Target, a PCI domain-containing protein (possibly a single domain of it) from a Candidatus Lokiarchaeota archaeon: MDANHFVRDLNDAKKLMRNEKYLDALCILNKLKEADKAGNFDYNLTHKLYQLISNSQSLYNQQRVLSVVKKISHEQRSISFIDLKEMLNKQENVELDEQILRREVEILILRSLLNCKIKGNDLVF

Starting binder, an 89-residue minibinder: MEEFIEEVEKLFGKLHEEFLEIFKDPDSEDAEEKVDLVLEKARELFREARKYVKENFDDEEREEAIKIIEMLANDILQLILDFLRKREE

Predicted starting complex, target first:
Amino acid sequence: MDANHFVRDLNDAKKLMRNEKYLDALCILNKLKEADKAGNFDYNLTHKLYQLISNSQSLYNQQRVLSVVKKISHEQRSISFIDLKEMLNKQENVELDEQILRREVEILILRSLLNCKIKGNDLVF
Amino acid sequence: MEEFIEEVEKLFGKLHEEFLEIFKDPDSEDAEEKVDLVLEKARELFREARKYVKENFDDEEREEAIKIIEMLANDILQLILDFLRKREE
Repeated sequence: MDANHFVRDLNDAKKLMRNEKYLDALCILNKLKEADKAGNFDYNLTHKLYQLISNSQSLYNQQRVLSVVKKISHEQRSISFIDLKEMLNKQENVELDEQILRREVEILILRSLLNCKIKGNDLVF
Repeated sequence: MEEFIEEVEKLFGKLHEEFLEIFKDPDSEDAEEKVDLVLEKARELFREARKYVKENFDDEEREEAIKIIEMLANDILQLILDFLRKREE
């Protein structure tokens, strides 16, 4: 894969991210990751690739978390992060380390998409 | 809108560089305080950028601009929050 093709695919992934199509973006980005392992691309391109992978994965995680938490908030006053992790795995087929899950919830609160508080090991609505 | 987004991108980039400088010496006595300061700057930048978009763009441009700002902010917020959480435990 030449560098011009690599750059075009990066830009396609960015466009998908802007439309909130993070799994589609990750599909392109993971193919570029394999090409980067085999290729000899510029450091700046490799850095951008991993930045987009990390950001797309996090934003996808936030979509799945938001879907689950909104359902729970109508039924319960609180949920532990351990229980939330289990529900996310079962309902959305997303497996997150507890520290990553807490981070995604904190960002969702900062984005004003969740109206809740983190208290110890619990998310309180 | 393009000029505004470029300026916001530059400002988040500067915060990312500021964070990376702290990360070079993560065990320093004041590393956590410095990261907390970067977090507050990132929160303020995010809030100010969203306010500007709400006040200055129409509904279609506003929706697009908000998505871009959130994408830019998420990049640095992941790094900051991961650092702070690991130092808690």

The site was mostly helical. On the target, M17, R18 and the loop residue E20 lay at one end, the largely polar stretch from Q51 to Q62 in the middle, and a run from Q99 to R111 alongside, mixing arginines with the hydrophobic I107 and L110. The binder met this surface mainly through helix 3, with help from helix 2. All structures and binding effects described here were computed, and however reasonable they look, none was measured.

Round 1 tried Q78T in binder helix 3, and predicted binding was essentially unchanged. The glutamine had hydrogen-bonded to target S54, N55 and R103 and rested against S58, whereas the shorter threonine kept only a contact with R103. Those polar bonds apparently added little on balance, and the starting design remained the running best.

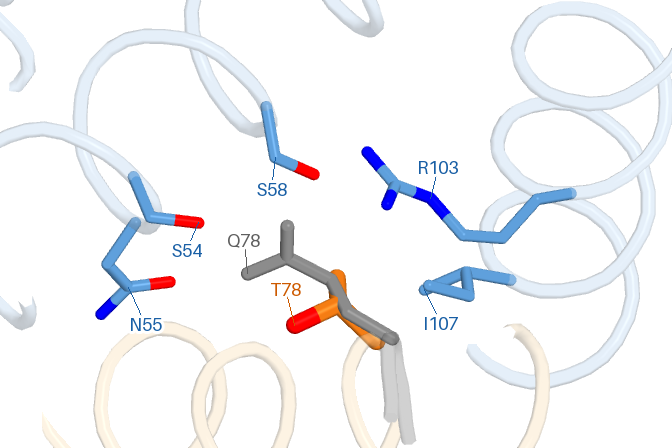
Q78T beside target S54, N55, S58 and R103, with the old side chain in gray, the new one in orange and the target's residues in blue. Only one of the repeated predictions is pictured each time, with dashes for its possible hydrogen bonds; the text counts only contacts that most of the models share.

In round 2, E70K in helix 3 brought a large predicted loss. The glutamate had formed a salt bridge with target R111. Lysine found a different partner in target E20 and touched L59, but it also placed a positive charge next to R111. That repulsion probably outweighed the new pairing, and the mutation was dropped.

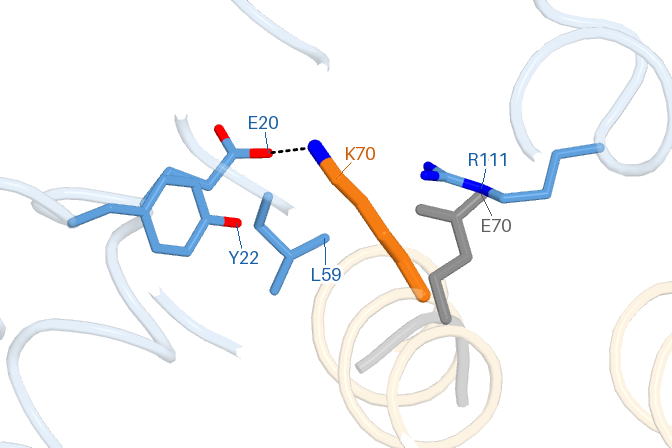
E70K with target E20, L59 and R111.

K67Q, in round 3, had no clear predicted effect and was not kept. Near the start of helix 3, the lysine had leaned against target E20. Glutamine held that contact, reached target R18 and hydrogen-bonded to Y22, while binder M71 lost touch with target L59. The changes may have roughly cancelled.

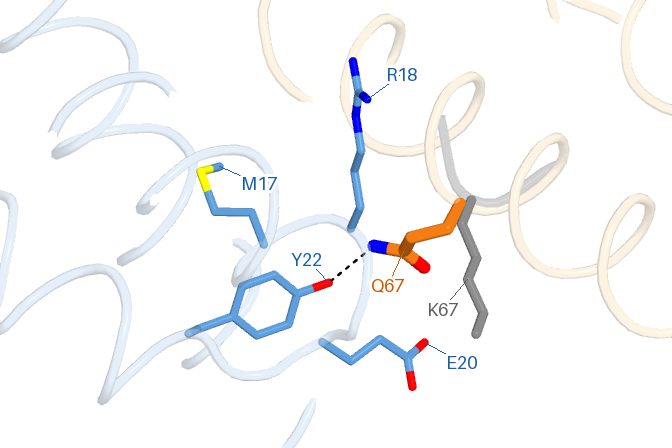
K67Q among target R18, E20 and Y22.

With R85L in round 4, predicted binding was stronger. The arginine, late in helix 3, had touched target Q99 and made a salt bridge with E106, but sat close to the like-charged R102. Leucine lay against target R102 and R103 instead. Arginine has a long hydrocarbon stem, so a neutral, greasy neighbour can plausibly pack there without repulsion. This design became the running best.

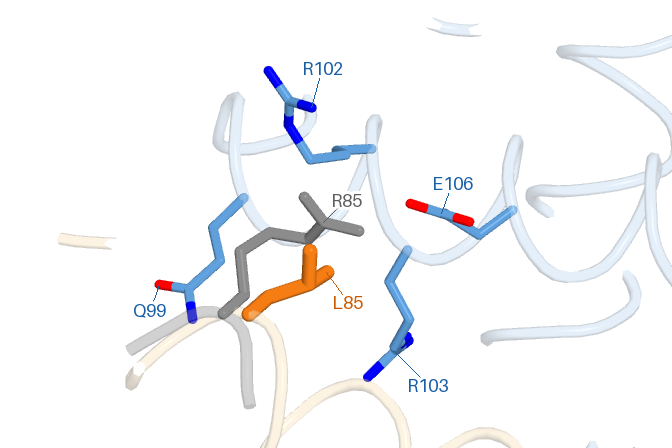
R85L with target Q99, R102, R103 and E106.

Round 5 added M71I, which was predicted to improve binding and was carried forward. Like the methionine, isoleucine nestled against target M17 and R18 and made a backbone hydrogen bond to N55. It gave up target L59, and binder Q78 lost its hydrogen bond to target R103. The contacts did not explain the gain, though a less flexible side chain may cost less to fix in place.

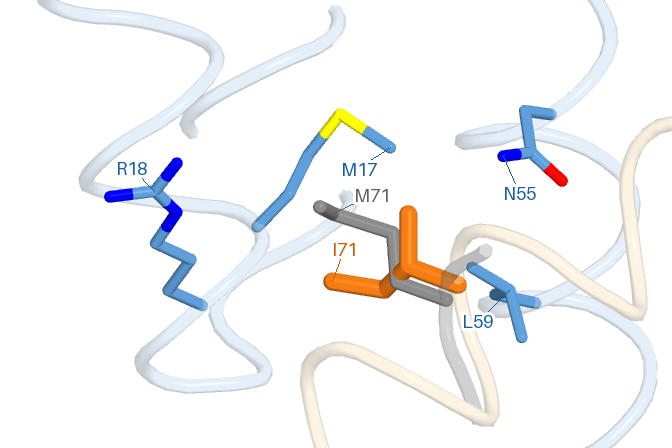
M71I against target M17, R18, N55 and L59.

E89S, at the binder's C-terminus, left the prediction level in round 6. The glutamate had no lasting contact with the target, and serine only grazed target Q99. The position seemed too peripheral to matter, so E89 stayed.

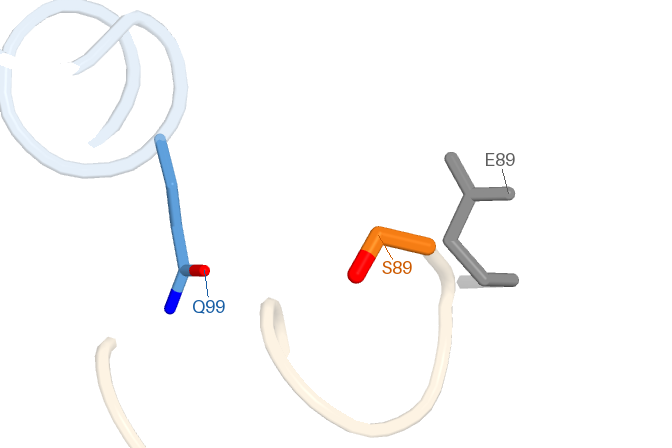
E89S near target Q99.

Round 7 combined H16Y in helix 1 with R47A in helix 2, and the pair tied with the running best by the score. Histidine had just brushed target Q51, while tyrosine hydrogen-bonded to it and rested on target H47. Binder position 47 made no consistent contact as either residue, and binder I71 picked up target L59. Neither mutation was retained.

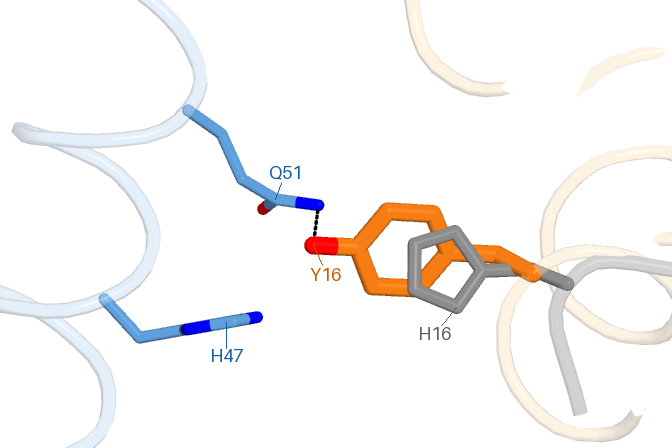
H16Y with target H47 and Q51.

Round 8 tested H16Y alone, and the predicted effect was again neutral. This time the tyrosine only skimmed target H47 and Q51, much as histidine had skimmed Q51. The closer contacts of the previous round were therefore not dependable, and the histidine was left in place.

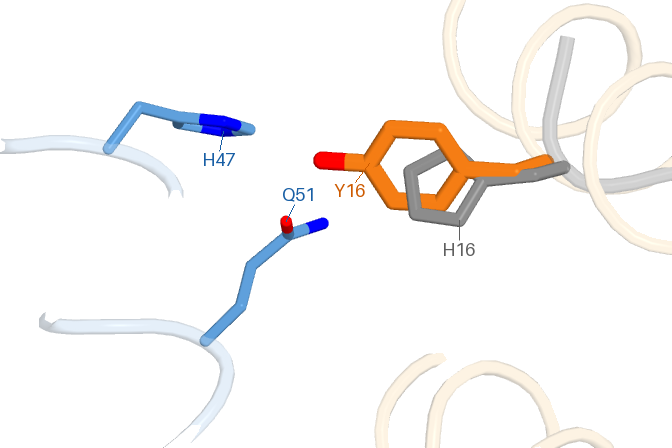
H16Y alongside target H47 and Q51.

R43Q in round 9 neither raised nor lowered predicted binding appreciably, and it was set aside. Both side chains reached from helix 2 to lie against target L110. That contact presumably relied on the hydrocarbon part of the side chain and had no need of a charged tip.

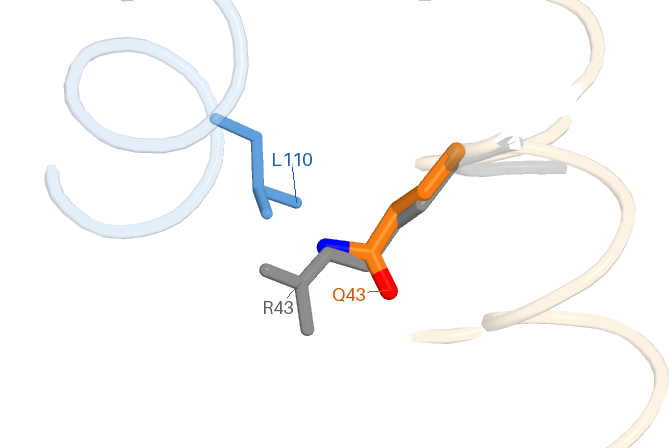
R43Q next to target L110.

In round 10, D82P was predicted to impair binding and was rejected. The aspartate in helix 3 had formed a salt bridge with target R103, and proline made no stable contact. Binder R43, F46 and R50 also lost their hold on target L110 and R111. New contacts appeared elsewhere, including a salt bridge from binder E9 to target K14. Proline cannot donate a backbone hydrogen bond, so a disturbed helix may have added to the cost of the lost charge.

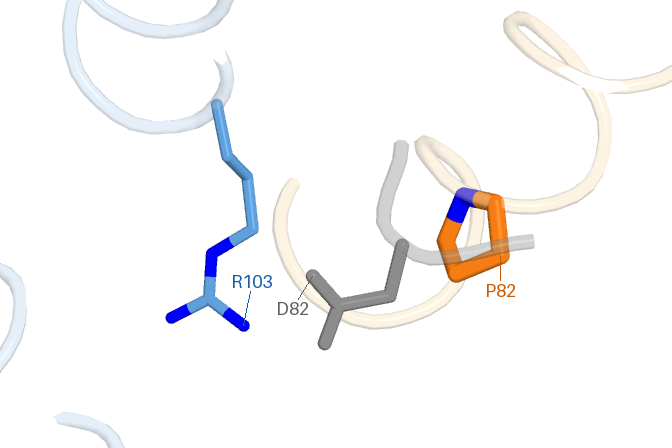
D82P opposite target R103.

Round 11 paired K67N with I71T, and predicted binding was weaker. Asparagine replaced the lysine's salt bridge to target E20, present in the running best, with a hydrogen bond. Threonine kept the backbone bond to target N55 but exchanged M17 and R18 for L59. Binder N74 and Q78 gained contacts with target I107 and R103, respectively. Losing hydrophobic cover over target M17 and R18 was a plausible cause, but the mutations were not separated, and both were discarded.

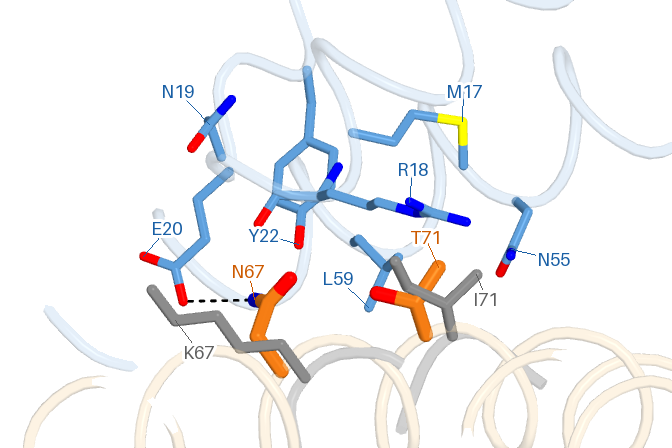
K67N and I71T with target M17, R18, E20, N55 and L59.

R50H made little difference to the prediction in round 12. From helix 2, the arginine had hydrogen-bonded to the backbone of target R111, which the shorter histidine no longer reached. The bond appeared dispensable, but the running best kept R50.

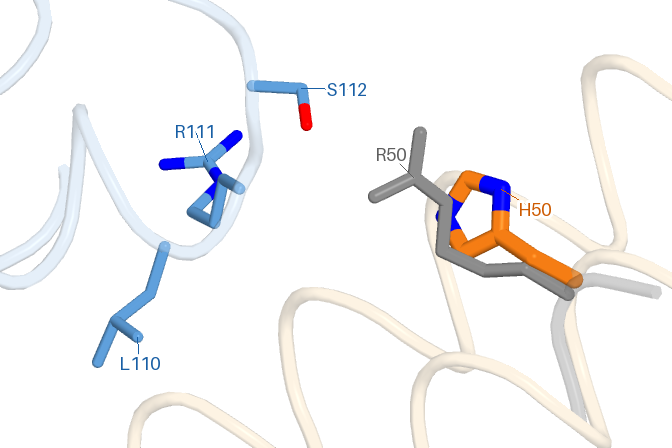
R50H near target L110, R111 and S112.

Round 13 tried D82I, which was far inferior by the score and went no further. Isoleucine touched target R103 but could not replace the salt bridge. Nearby, binder Q78 came away from target R103 and binder L85 from target R102. Since proline had also fared poorly here, the likeliest shared cause was the missing negative charge opposite R103.

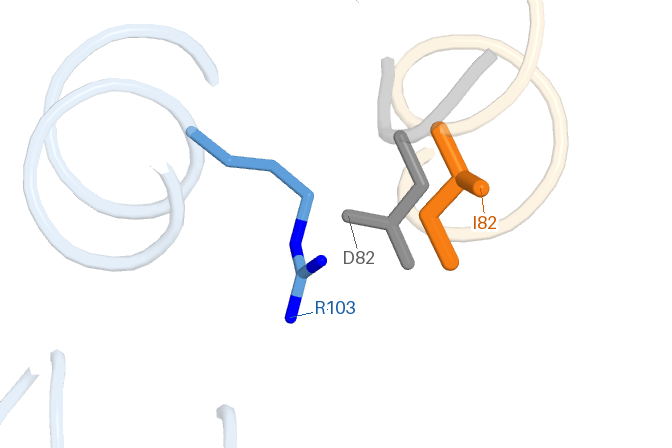
D82I facing target R103.

For N74T with D75Q in round 14, the predicted effect was strongly negative. In the middle of helix 3, the asparagine had hydrogen-bonded to target N55, S58 and Q62, whereas threonine retained only the packing against L59. Glutamine at 75 touched target Q51 but lacked the aspartate's backbone bond to N55, and binder Q78 also lost its bond to target N55. The broken network around binder N74 was the natural suspect, although neither mutation was tested alone. Both were dropped.

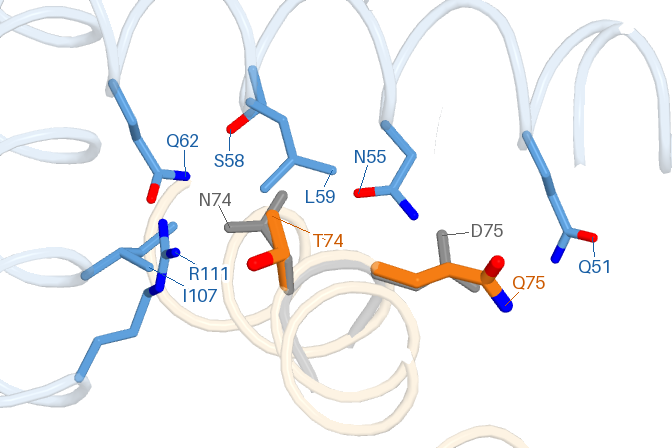
N74T and D75Q among target Q51, N55, S58, L59 and Q62.

Q78L, in round 15, was predicted to bind about as well as the running best and was not adopted. Leucine gave up the glutamine's hydrogen bonds to target S54 and N55 and simply lay against S54 and R103. As with threonine earlier, the position seemed not to depend on those bonds.

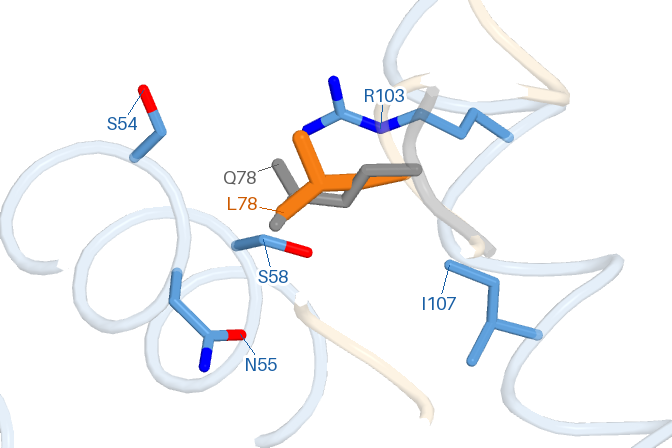
Q78L with target S54, N55, S58 and R103.

Round 16 lengthened an acidic side chain with D75E, for no real predicted change. Glutamate preserved the backbone hydrogen bond to target N55 and reached far enough to touch and hydrogen-bond to Q51. An exposed polar bond competes with water, which may be why it added so little. The aspartate stayed.

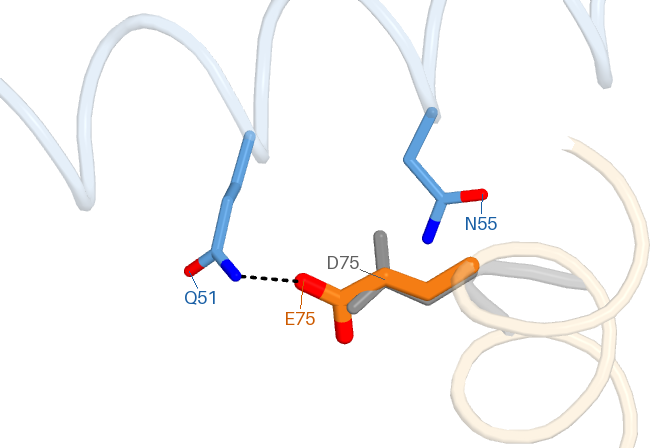
D75E beside target Q51 and N55.

In round 17, E70I together with D75L gave a predicted gain, and both entered the running best. Isoleucine replaced the salt bridge to target R111 with packing against that residue. Leucine kept the backbone bond to target N55 and added side-chain contact with Q51 and N55. Both exchanged a charge for hydrophobic surface, which may be cheaper to bury. The result also suggested that E70K had suffered more from its positive charge than from losing the bridge to R111.

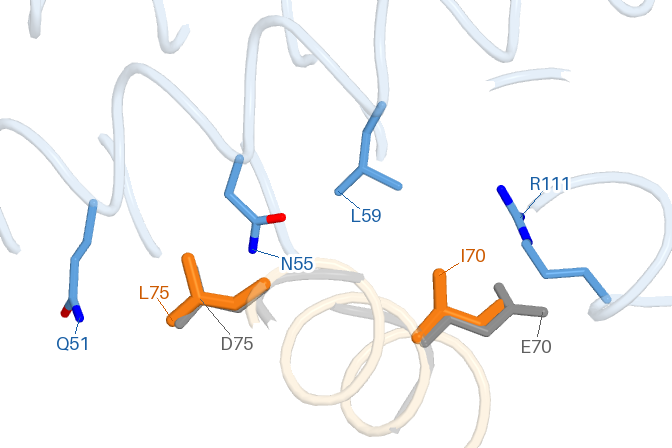
E70I and D75L with target Q51, N55, L59 and R111.

Round 18 combined H16Y with the reversion L75D, and predicted binding held steady. The tyrosine made no lasting target contact. Aspartate still lay against target Q51 and N55, with a hydrogen bond to Q51 in place of the backbone bond to N55. Because H16Y had been neutral alone, this hinted that E70I supplied much of the previous gain, without proving it. The running best was unchanged.

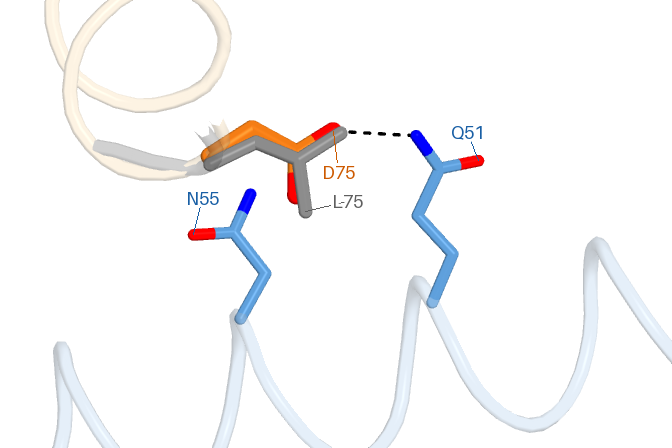
L75D next to target Q51 and N55.

H16Y with L81V, in round 19, made predicted binding much weaker, and both were rejected. The tyrosine hydrogen-bonded to target Q51. In helix 3, the leucine had spanned target R103, E106 and I107, but valine fell short of I107, and binder L77 lost target L110. Given the earlier neutral results with H16Y, the thinner packing on this hydrophobic patch was the probable cause.

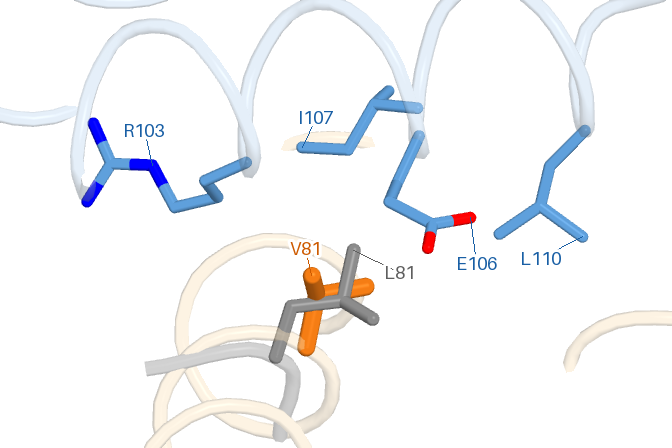
L81V with target R103, E106, I107 and L110.

The best design overall came from round 17 and carried E70I, M71I, D75L and R85L, all in helix 3. It was far superior to the start by the score, and its interface was predicted with confidence.

Final binder: MEEFIEEVEKLFGKLHEEFLEIFKDPDSEDAEEKVDLVLEKARELFREARKYVKENFDDEEREEAIKIIIILANLILQLILDFLLKREE

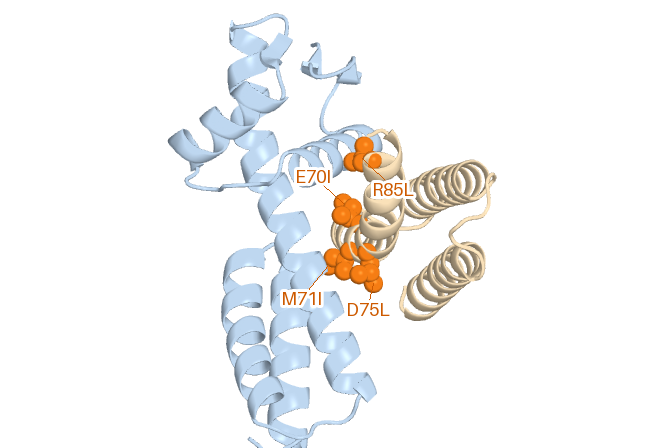
The whole final complex, with the target in pale blue, the binder in pale orange and the side chains that differ from the start as orange spheres.

Against this target, the predictions favored a helix combining hydrophobic packing with a few well-placed polar groups. The better designs had binder I71 over target M17 and R18, binder L77 and L81 over target I107 and L110, and binder L85 against target R102 and R103. Isoleucine at binder position 70 also suited target R111, although it arrived together with D75L. The polar residues most worth keeping appeared to be binder D82, paired with target R103, and binder N74, bonded to target N55, S58 and Q62. The evidence for N74 and L81 came from double mutations.

Binder positions 16, 43, 50, 75, 78 and 89 tolerated at least some substitutions, as did 67 with glutamine, and extra hydrogen bonds there brought no predicted benefit. The predictions argued against positive charge beside target R102 or R111, against proline or isoleucine in place of binder D82, and, less directly, against shortening binder L81 or putting threonine at 71 or 74.